# Designing a minibinder against Rpo8

An arginine stands beside an aspartate at an otherwise largely hydrophobic site on Rpo8, a DNA-directed RNA polymerase subunit from Sulfolobaceae. This site is the target of a 76-residue helical minibinder.

Target sequence: MLSKNSYEYQELCRITSIEQGAIRGIDVIKLDCGKIKIDVDMISQINVFTANQQVKFIISKNKPEFTNNDFCAHGYVVTEKHQESYVTIISLFGPLIRIVSDESFCNKYNISIMDHVYVCIIKT

Starting binder: MNKEYLEMKLKLYSLVDKVAIFYLVKKISKEEAFKKFEEEFKEFMKENGNNFSEEEIEEFKEFGKEFLEYILKELE

Folding the sequences together gives this model.
């Protein structure tokens, strides 16, 4: 039985940049997770991350363990679009997460539109 | 920015998110989404806006419209 620490998605990623977003007070953390690229809207006042950090990015239907040096938030899967790439949008009840992948993220990781998930960025 | 101002902005994120989901699920136009936001914002401010000036309330409304525009563009 291997469900302990079994998250829908877990990847070691590198923060390539933290950029000012389109909305005042919200930055965008850009994550390189290999084949998957992730943009995370982050309220500037609560950001604990810097560029070039290695982090563990987690999406889980169950709440992961985390510390006050990490970021975890509850959200839901809004939509997944496919043109040249798949783009999966998760809302943290306002701020967005954009996941870009070459195949359907939702199908691959067994996540459905409007599922509620926890999204965590854990310092390594 | 004082604590009450920040708390209001956080509540506005949630209000806009709700309008954006309504837009997506109900397939309304962007114009209808902004109209719905203004209606919801007016009601929201009746309950939550008593400690803010008319100028501050207008600033919150403009912020909410900007955030809604952002979200709708990302959902396209």
């Amino acid at each position: 039985m291997l469900s302990k620490n079994s998250y829908e998605y877990q990847e070691l990623c590198r923060i390539t940049s933290i950029e000012q977003g389109a909305i005042r007070g919200i930055d965008v953390i850009k994550l390189d997770c290999g084949k998957i690229k992730i943009d995370v809207d982050m309220i500037s006042q609560i950001n604990v991350f810097t560029a070039n950090q290695q982090v563990k990015f987690i999406i889980s239907k169950n709440k992961p363990e985390f510390t006050n040096n990490d970021f975890c938030a509850h959200g839901y899967v809004v939509t997944e679009k496919h043109q040249e790439s798949y783009v999966t949008i998760i809302s943290l009840f306002g701020p967005l997460i954009r996941i870009v992948s070459d195949e359907s993220f939702c199908n691959k990781y067994n996540i459905s539109i409007m599922d509620h998930v926890y999204v965590c960025i854990i310092k390594t | 920015m004082n604590k009450e101002y920040l708390e209001m902005k956080l509540k506005l994120y949630s209000l806009v998110d709700k309008v954006a989901i309504f837009y997506l699920v109900k397939k309304i136009s962007k114009e209808e989404a902004f109209k719905k936001f203004e209606e919801e914002f007016k009601e929201f401010m009746k309950e939550n806006g008593n400690n803010f000036s008319e100028e501050e309330i207008e600033e919150f409304k403009e912020f909410g419209k900007e955030f809604l525009e952002y979200i709708l563009k990302e959902l396209e």

On the binder's first helix, Y13 lies against target I26 and I43, while D17 hydrogen-bonds to target Y76 and S91. On its third helix, F67 covers target I23, I26 and G94, and both Y70 and E74 reach the target's arginine, R98.

Each mutant is compared with the parent, the best design so far. All structures and outcomes here are computed predictions, not laboratory measurements.

1. Can a mutant with Y to F at position 13 and F to Y at position 67 out-bind the parent? Prediction: No, it falls short. Binder F13 keeps target I26 and I43 and adds P95, while binder Y67 gains a hydrogen bond to the backbone of target G94. Added contacts alone do not explain the loss, and the parent stays.

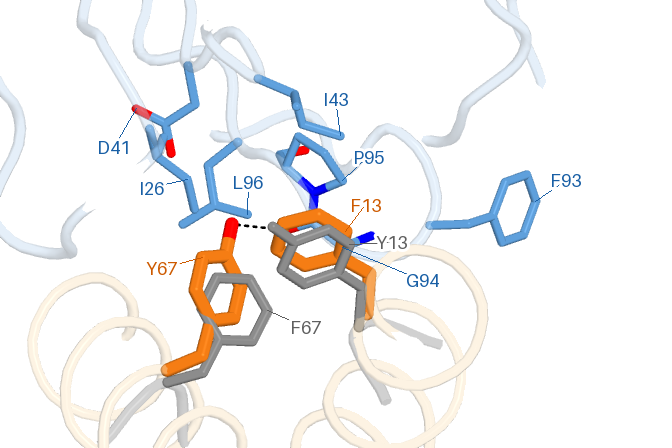
Y to F at position 13 and F to Y at position 67 near target I26, I43 and G94, with old side chains gray, new ones orange and target residues blue. These views use one predicted model apiece and draw its polar contacts as dashes; the description keeps to bonds found in a majority of the models.

2. True or false: L to F at position 75 would cost the binder some binding. Prediction: False; binding is retained. The leucine touches target V78, and the larger ring also reaches I89 and L96. The wider coverage brings no clear advantage, so the parent keeps leucine.

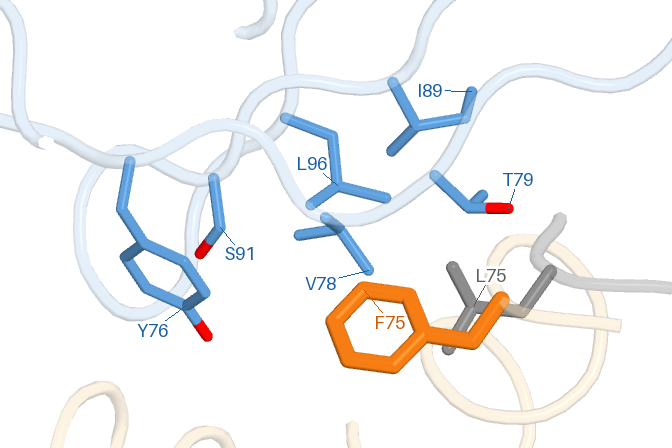
L to F at position 75, with target V78, I89 and L96.

3. How do L to I at position 10 and E to P at position 76 affect binding strength? Prediction: It decreases sharply. Both positions only graze the target, before and after, but binder L75 loses target V78, even as binder E74 gains a salt bridge to target K81. Proline may distort the end of the third helix. The pair is dropped.

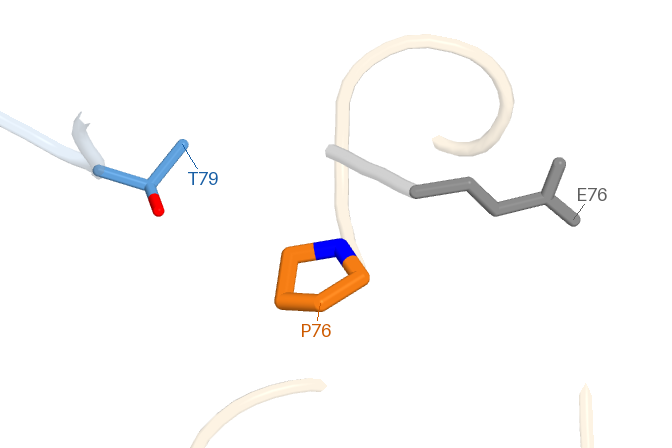
E to P at position 76 near target T79, with the old binder laid onto the new pose.

4. Can E to R at position 66 with L to I at position 75 beat the parent? Prediction: No, it ties. Binder residue 66 only brushes target I23 with either charge, and isoleucine preserves leucine's contact with target V78. The parent is kept.

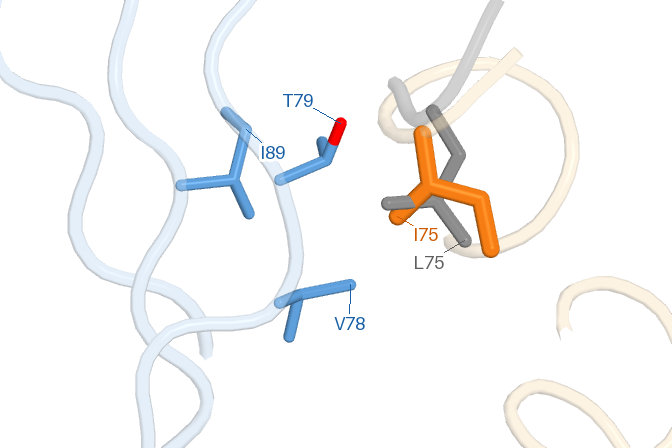
L to I at position 75, with target V78, T79 and I89.

5. True or false: Y to K at position 13 with E to D at position 66 would weaken binding. Prediction: True, much binding is lost. The mutant cannot be placed reliably on the target and is discarded. A plausible cause is the charged lysine, which replaces a ring lying against hydrophobic target I26 and I43.

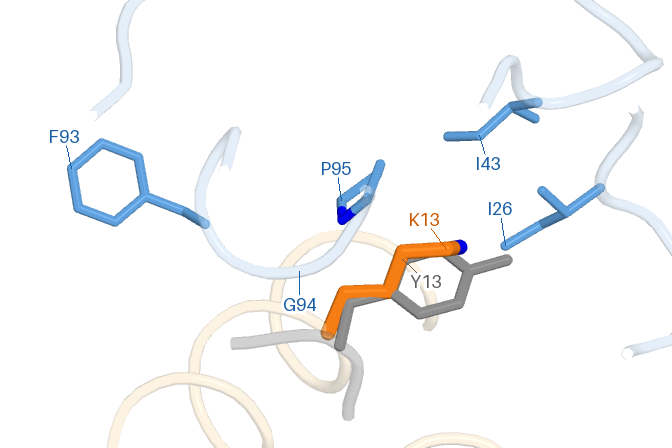
Y to K at position 13, with target I26, I43 and P95.

6. What is the impact of D to E at position 17 and F to D at position 67? Prediction: Binding strength decreases greatly. No dependable bound arrangement emerges, so the parent stays. The longer glutamate may disrupt the hydrogen bonds to target Y76 and S91, and aspartate would bring charge against target I23 and I26. Either could be responsible.

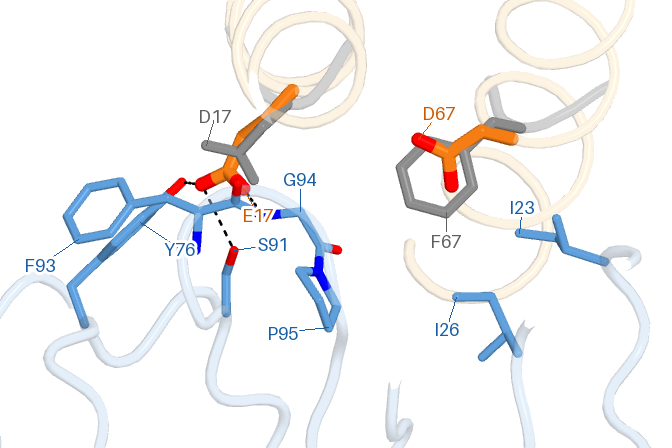
D to E at position 17 and F to D at position 67, with target I23, I26, Y76 and S91.

7. Can F to Y at position 67, on its own, improve on the parent? Prediction: No, it falls short. The ring keeps its contacts and again hydrogen-bonds to the backbone of target G94, but binder I71 loses target L96. Burying the hydroxyl probably costs more than the bond repays, which could also account for mutant 1. Binder F67 stays.

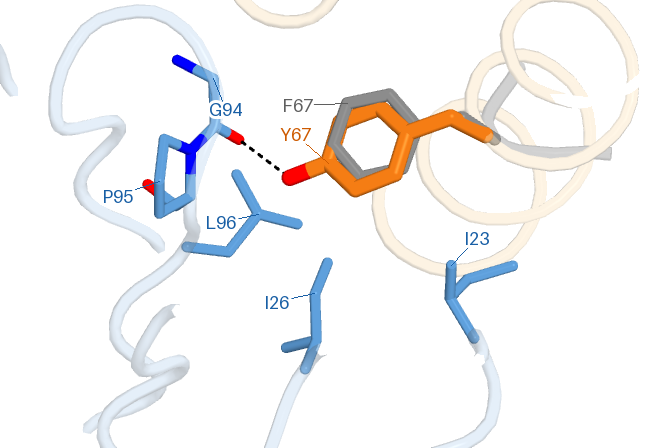
F to Y at position 67, with target I23, I26, G94 and L96.

8. True or false: F to Y at position 63 with F to E at position 67 would cost binding. Prediction: True, and the loss is large. Binder residue 63 moves from target I23 to R24, bonding to its backbone. Binder E67 keeps target I23 but gives up I26 and G94. Charge in this hydrophobic patch is the likelier problem, and both substitutions are dropped.

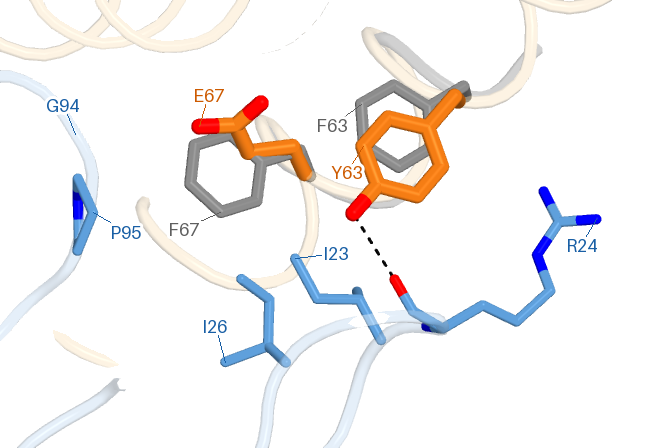
F to Y at position 63 and F to E at position 67, with target I23, R24 and I26.

9. What does E to D at position 74 do to binding strength? Prediction: It decreases steeply. Aspartate retains the salt bridge to target R98, the backbone hydrogen bond to K81 and the contact with L96, but binder Y70 loses target L96. Perhaps the shorter acid shifts the helix to reach its partner, though the contacts hardly explain so large a drop. The parent stands.

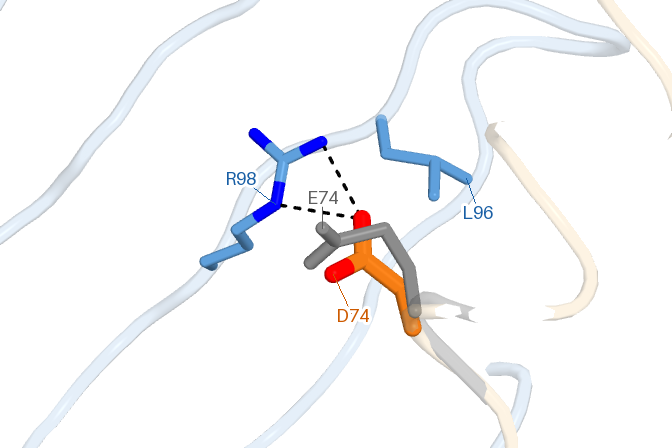
E to D at position 74, with target L96 and R98.

10. Can a mutant with L to Y at position 6 and Y to L at position 13 out-bind the parent? Prediction: No, it ties. Binder Y6 keeps target Q45 and adds I43, while binder L13 trades target I26 and I43 for P95. The substitutions may offset each other, or both may be neutral. Neither is kept.

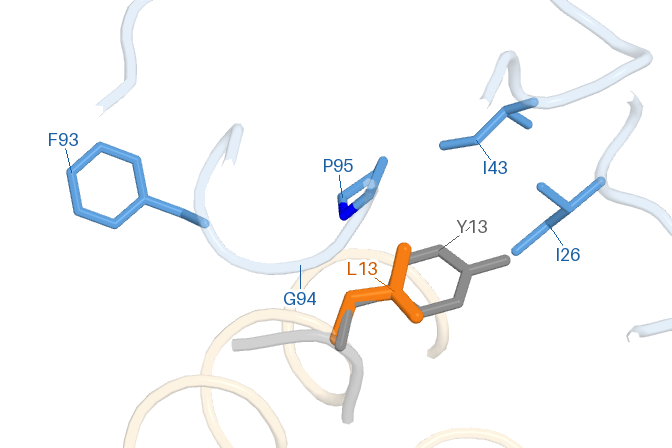
Y to L at position 13, with target I26, I43 and P95.

11. True or false: L to I at position 10 alone would cost binding. Prediction: False; binding is retained. Only a marginal contact with target I43 disappears, and the parent stays. This points to the proline as the likely source of harm in mutant 3.

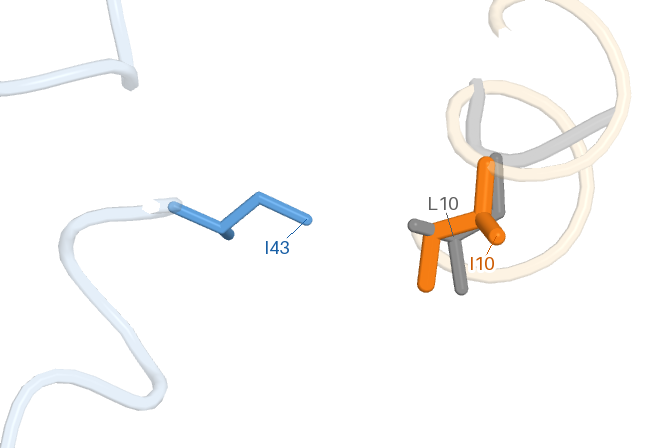
L to I at position 10, with target I43.

12. How do L to M at position 72 and E to N at position 74 affect binding strength? Prediction: It increases, and this mutant becomes the parent. Binder N74 replaces the salt bridge to target R98 with a hydrogen bond, keeping its hold on K81 and L96, and binder Y70 settles against target D41. Residue 72 of the binder has no lasting target contact in either form, so asparagine is the likelier contributor, although neither substitution is tested alone.

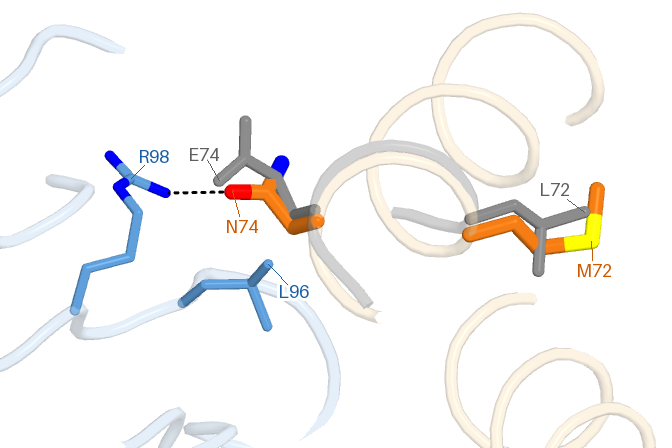
L to M at position 72 and E to N at position 74, with target L96 and R98.

13. Can the mutant with Y to M at position 13 out-bind the parent? Prediction: Yes, it can. Methionine keeps target I26 and I43 and adds P95, although binder D17 loses its hydrogen bond to the backbone of target G94. A flexible, nonpolar chain may fit this patch more comfortably than tyrosine does. The substitution is carried forward.

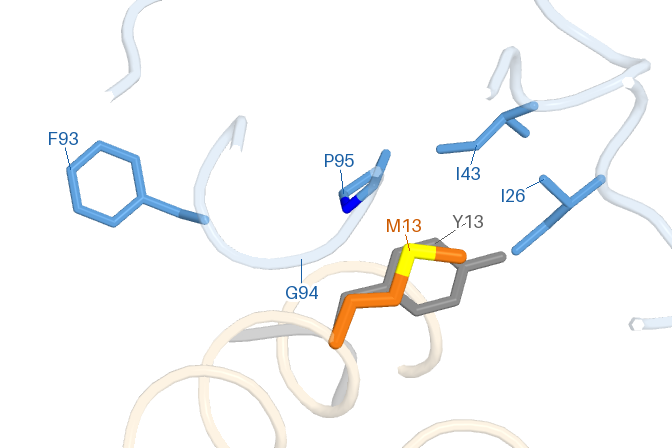
Y to M at position 13, with target I26, I43 and P95.

14. True or false: Y to R at position 70 would weaken binding. Prediction: True, severely. Tyrosine rests against target A22, I23, D41 and L96 and hydrogen-bonds to both D41 and R98. Arginine keeps target I23 and forms a salt bridge with D41, but sits close to the like charge of R98. Lost packing, perhaps with repulsion, seems to outweigh the bridge, and tyrosine stays.

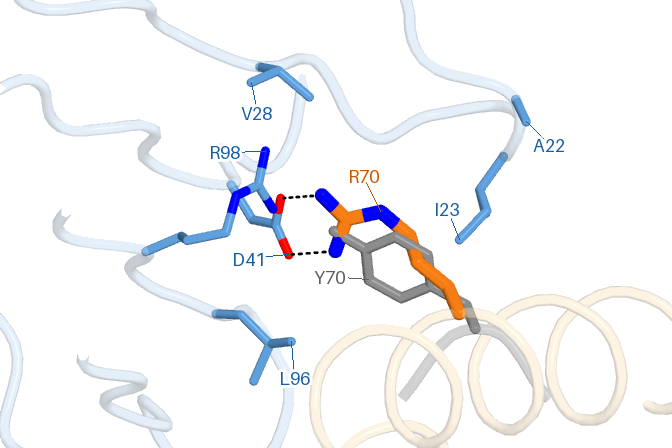
Y to R at position 70, with target I23, D41, L96 and R98.

15. What is the impact of I to L at position 71 and E to Q at position 76? Prediction: Binding strength is essentially unaffected. Binder L71 keeps target L96 but lets go of G94. The hydrogen bond from binder residue 76 to target K81 persists, presumably because it uses the binder's backbone. The parent is unchanged.

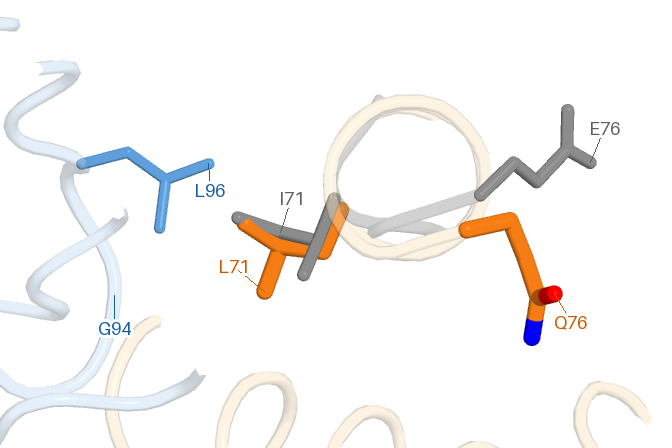
I to L at position 71 and E to Q at position 76, with target G94 and L96.

16. Can L to Q at position 6 with Y to R at position 70 beat the parent? Prediction: No, it falls far short. Binder Q6 turns a packing contact with target Q45 into a hydrogen bond, while binder R70 again bridges to target D41 and loses A22, L96 and the bond to R98. No close pairing of like charges appears here, suggesting that losing tyrosine's contacts is damaging enough. The pair is dropped.

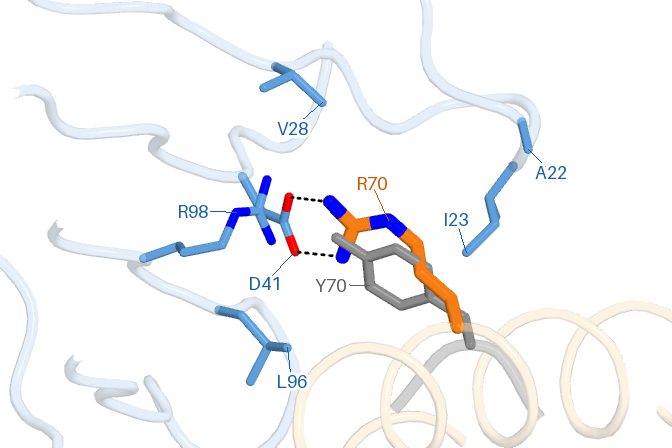
Y to R at position 70, with target A22, D41, L96 and R98.

17. True or false: V to E at position 25 with F to I at position 67 would cost binding. Prediction: True, binding is lost. Binder residue 25 gives up a faint contact with target M114, and binder I67 touches target I23 instead of I26 and G94. Binder M13 also loses target I26. Being hydrophobic may not be enough at position 67 without the ring's reach. The parent stays.

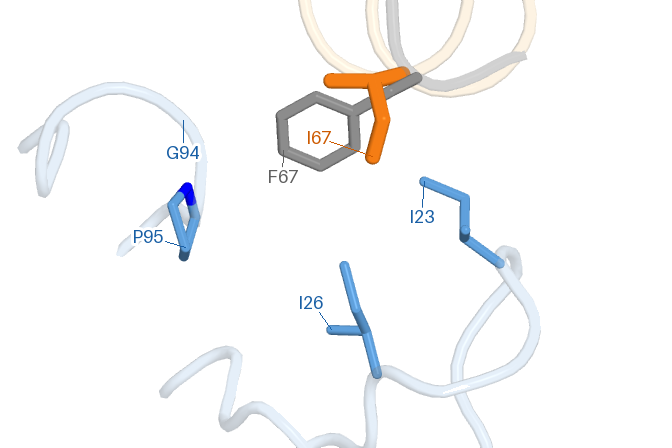
F to I at position 67, with target I23, I26 and G94.

18. How do K to R at position 9 and L to F at position 75 affect binding strength? Prediction: It increases, and both substitutions are carried forward. Where lysine only grazes target R24, arginine hydrogen-bonds to its backbone. Binder F75 keeps target V78 and adds I89, while binder I21 loses target V78. Phenylalanine alone ties in mutant 2, which hints at a role for arginine, but the parent differs, so the credit remains uncertain.

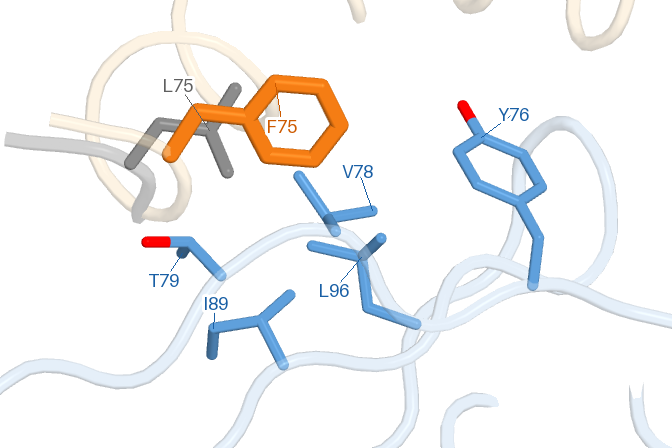
L to F at position 75, with target V78, I89 and L96.

19. Can a mutant with E to D at position 59 and I to L at position 71 out-bind the parent? Prediction: No, it ties. Binder D59 and E66 both gain salt bridges to target R24, and binder L71 keeps target L96, but binder M13 loses target I26. Salt bridges at the rim may be worth little when water competes for the charges. The parent is kept.

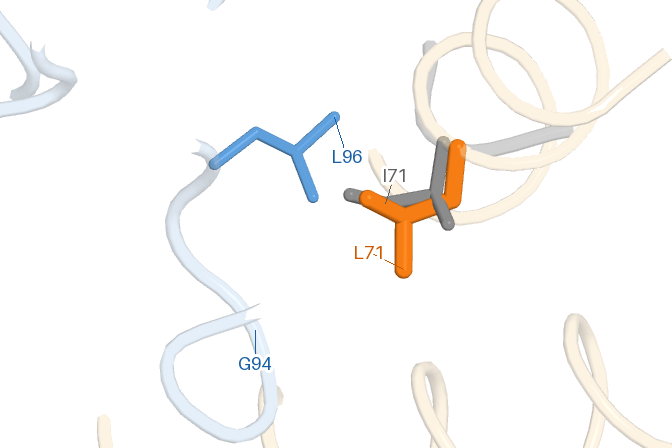
I to L at position 71, with target G94 and L96.

The best design overall is mutant 18, which has a confidently modelled interface and is predicted to bind far better than the starting binder. It carries K to R at position 9, Y to M at position 13, L to M at position 72, E to N at position 74 and L to F at position 75.

Final binder: MNKEYLEMRLKLMSLVDKVAIFYLVKKISKEEAFKKFEEEFKEFMKENGNNFSEEEIEEFKEFGKEFLEYIMKNFE

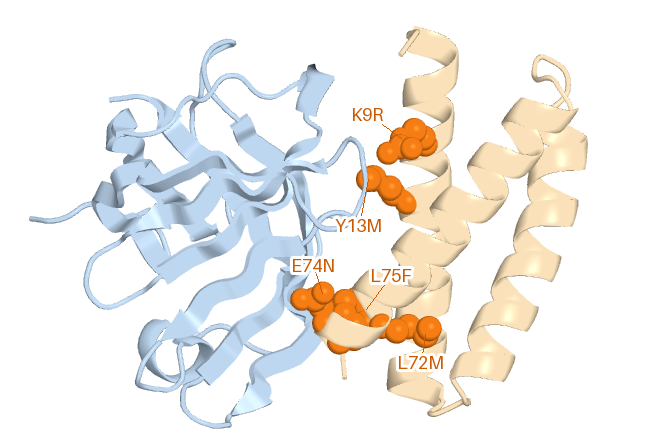
The final complex, with the target pale blue, the binder pale orange and side chains that differ from the start as orange spheres.

Against this target, the predictions favor nonpolar side chains over the patch formed by target I26, I43, G94 and P95: methionine at binder position 13 and phenylalanine at 67. Beside target D41 and R98, they favor tyrosine at binder position 70, which both packs and hydrogen-bonds, and neutral asparagine at 74, introduced together with methionine at 72. Binder D17 supplies hydrogen bonds to target Y76 and S91, though its importance is never isolated. Binder positions 71 and 75 accept more than one hydrophobic side chain, and phenylalanine at 75 is favored in combination with arginine at 9.

The predictions disfavor every mutant with a charge at binder position 13, 67 or 70, as well as those with tyrosine or isoleucine at 67, aspartate at 74 or proline at 76. They give little reward for an extra hydrogen bond or salt bridge when hydrophobic packing is lost along the way.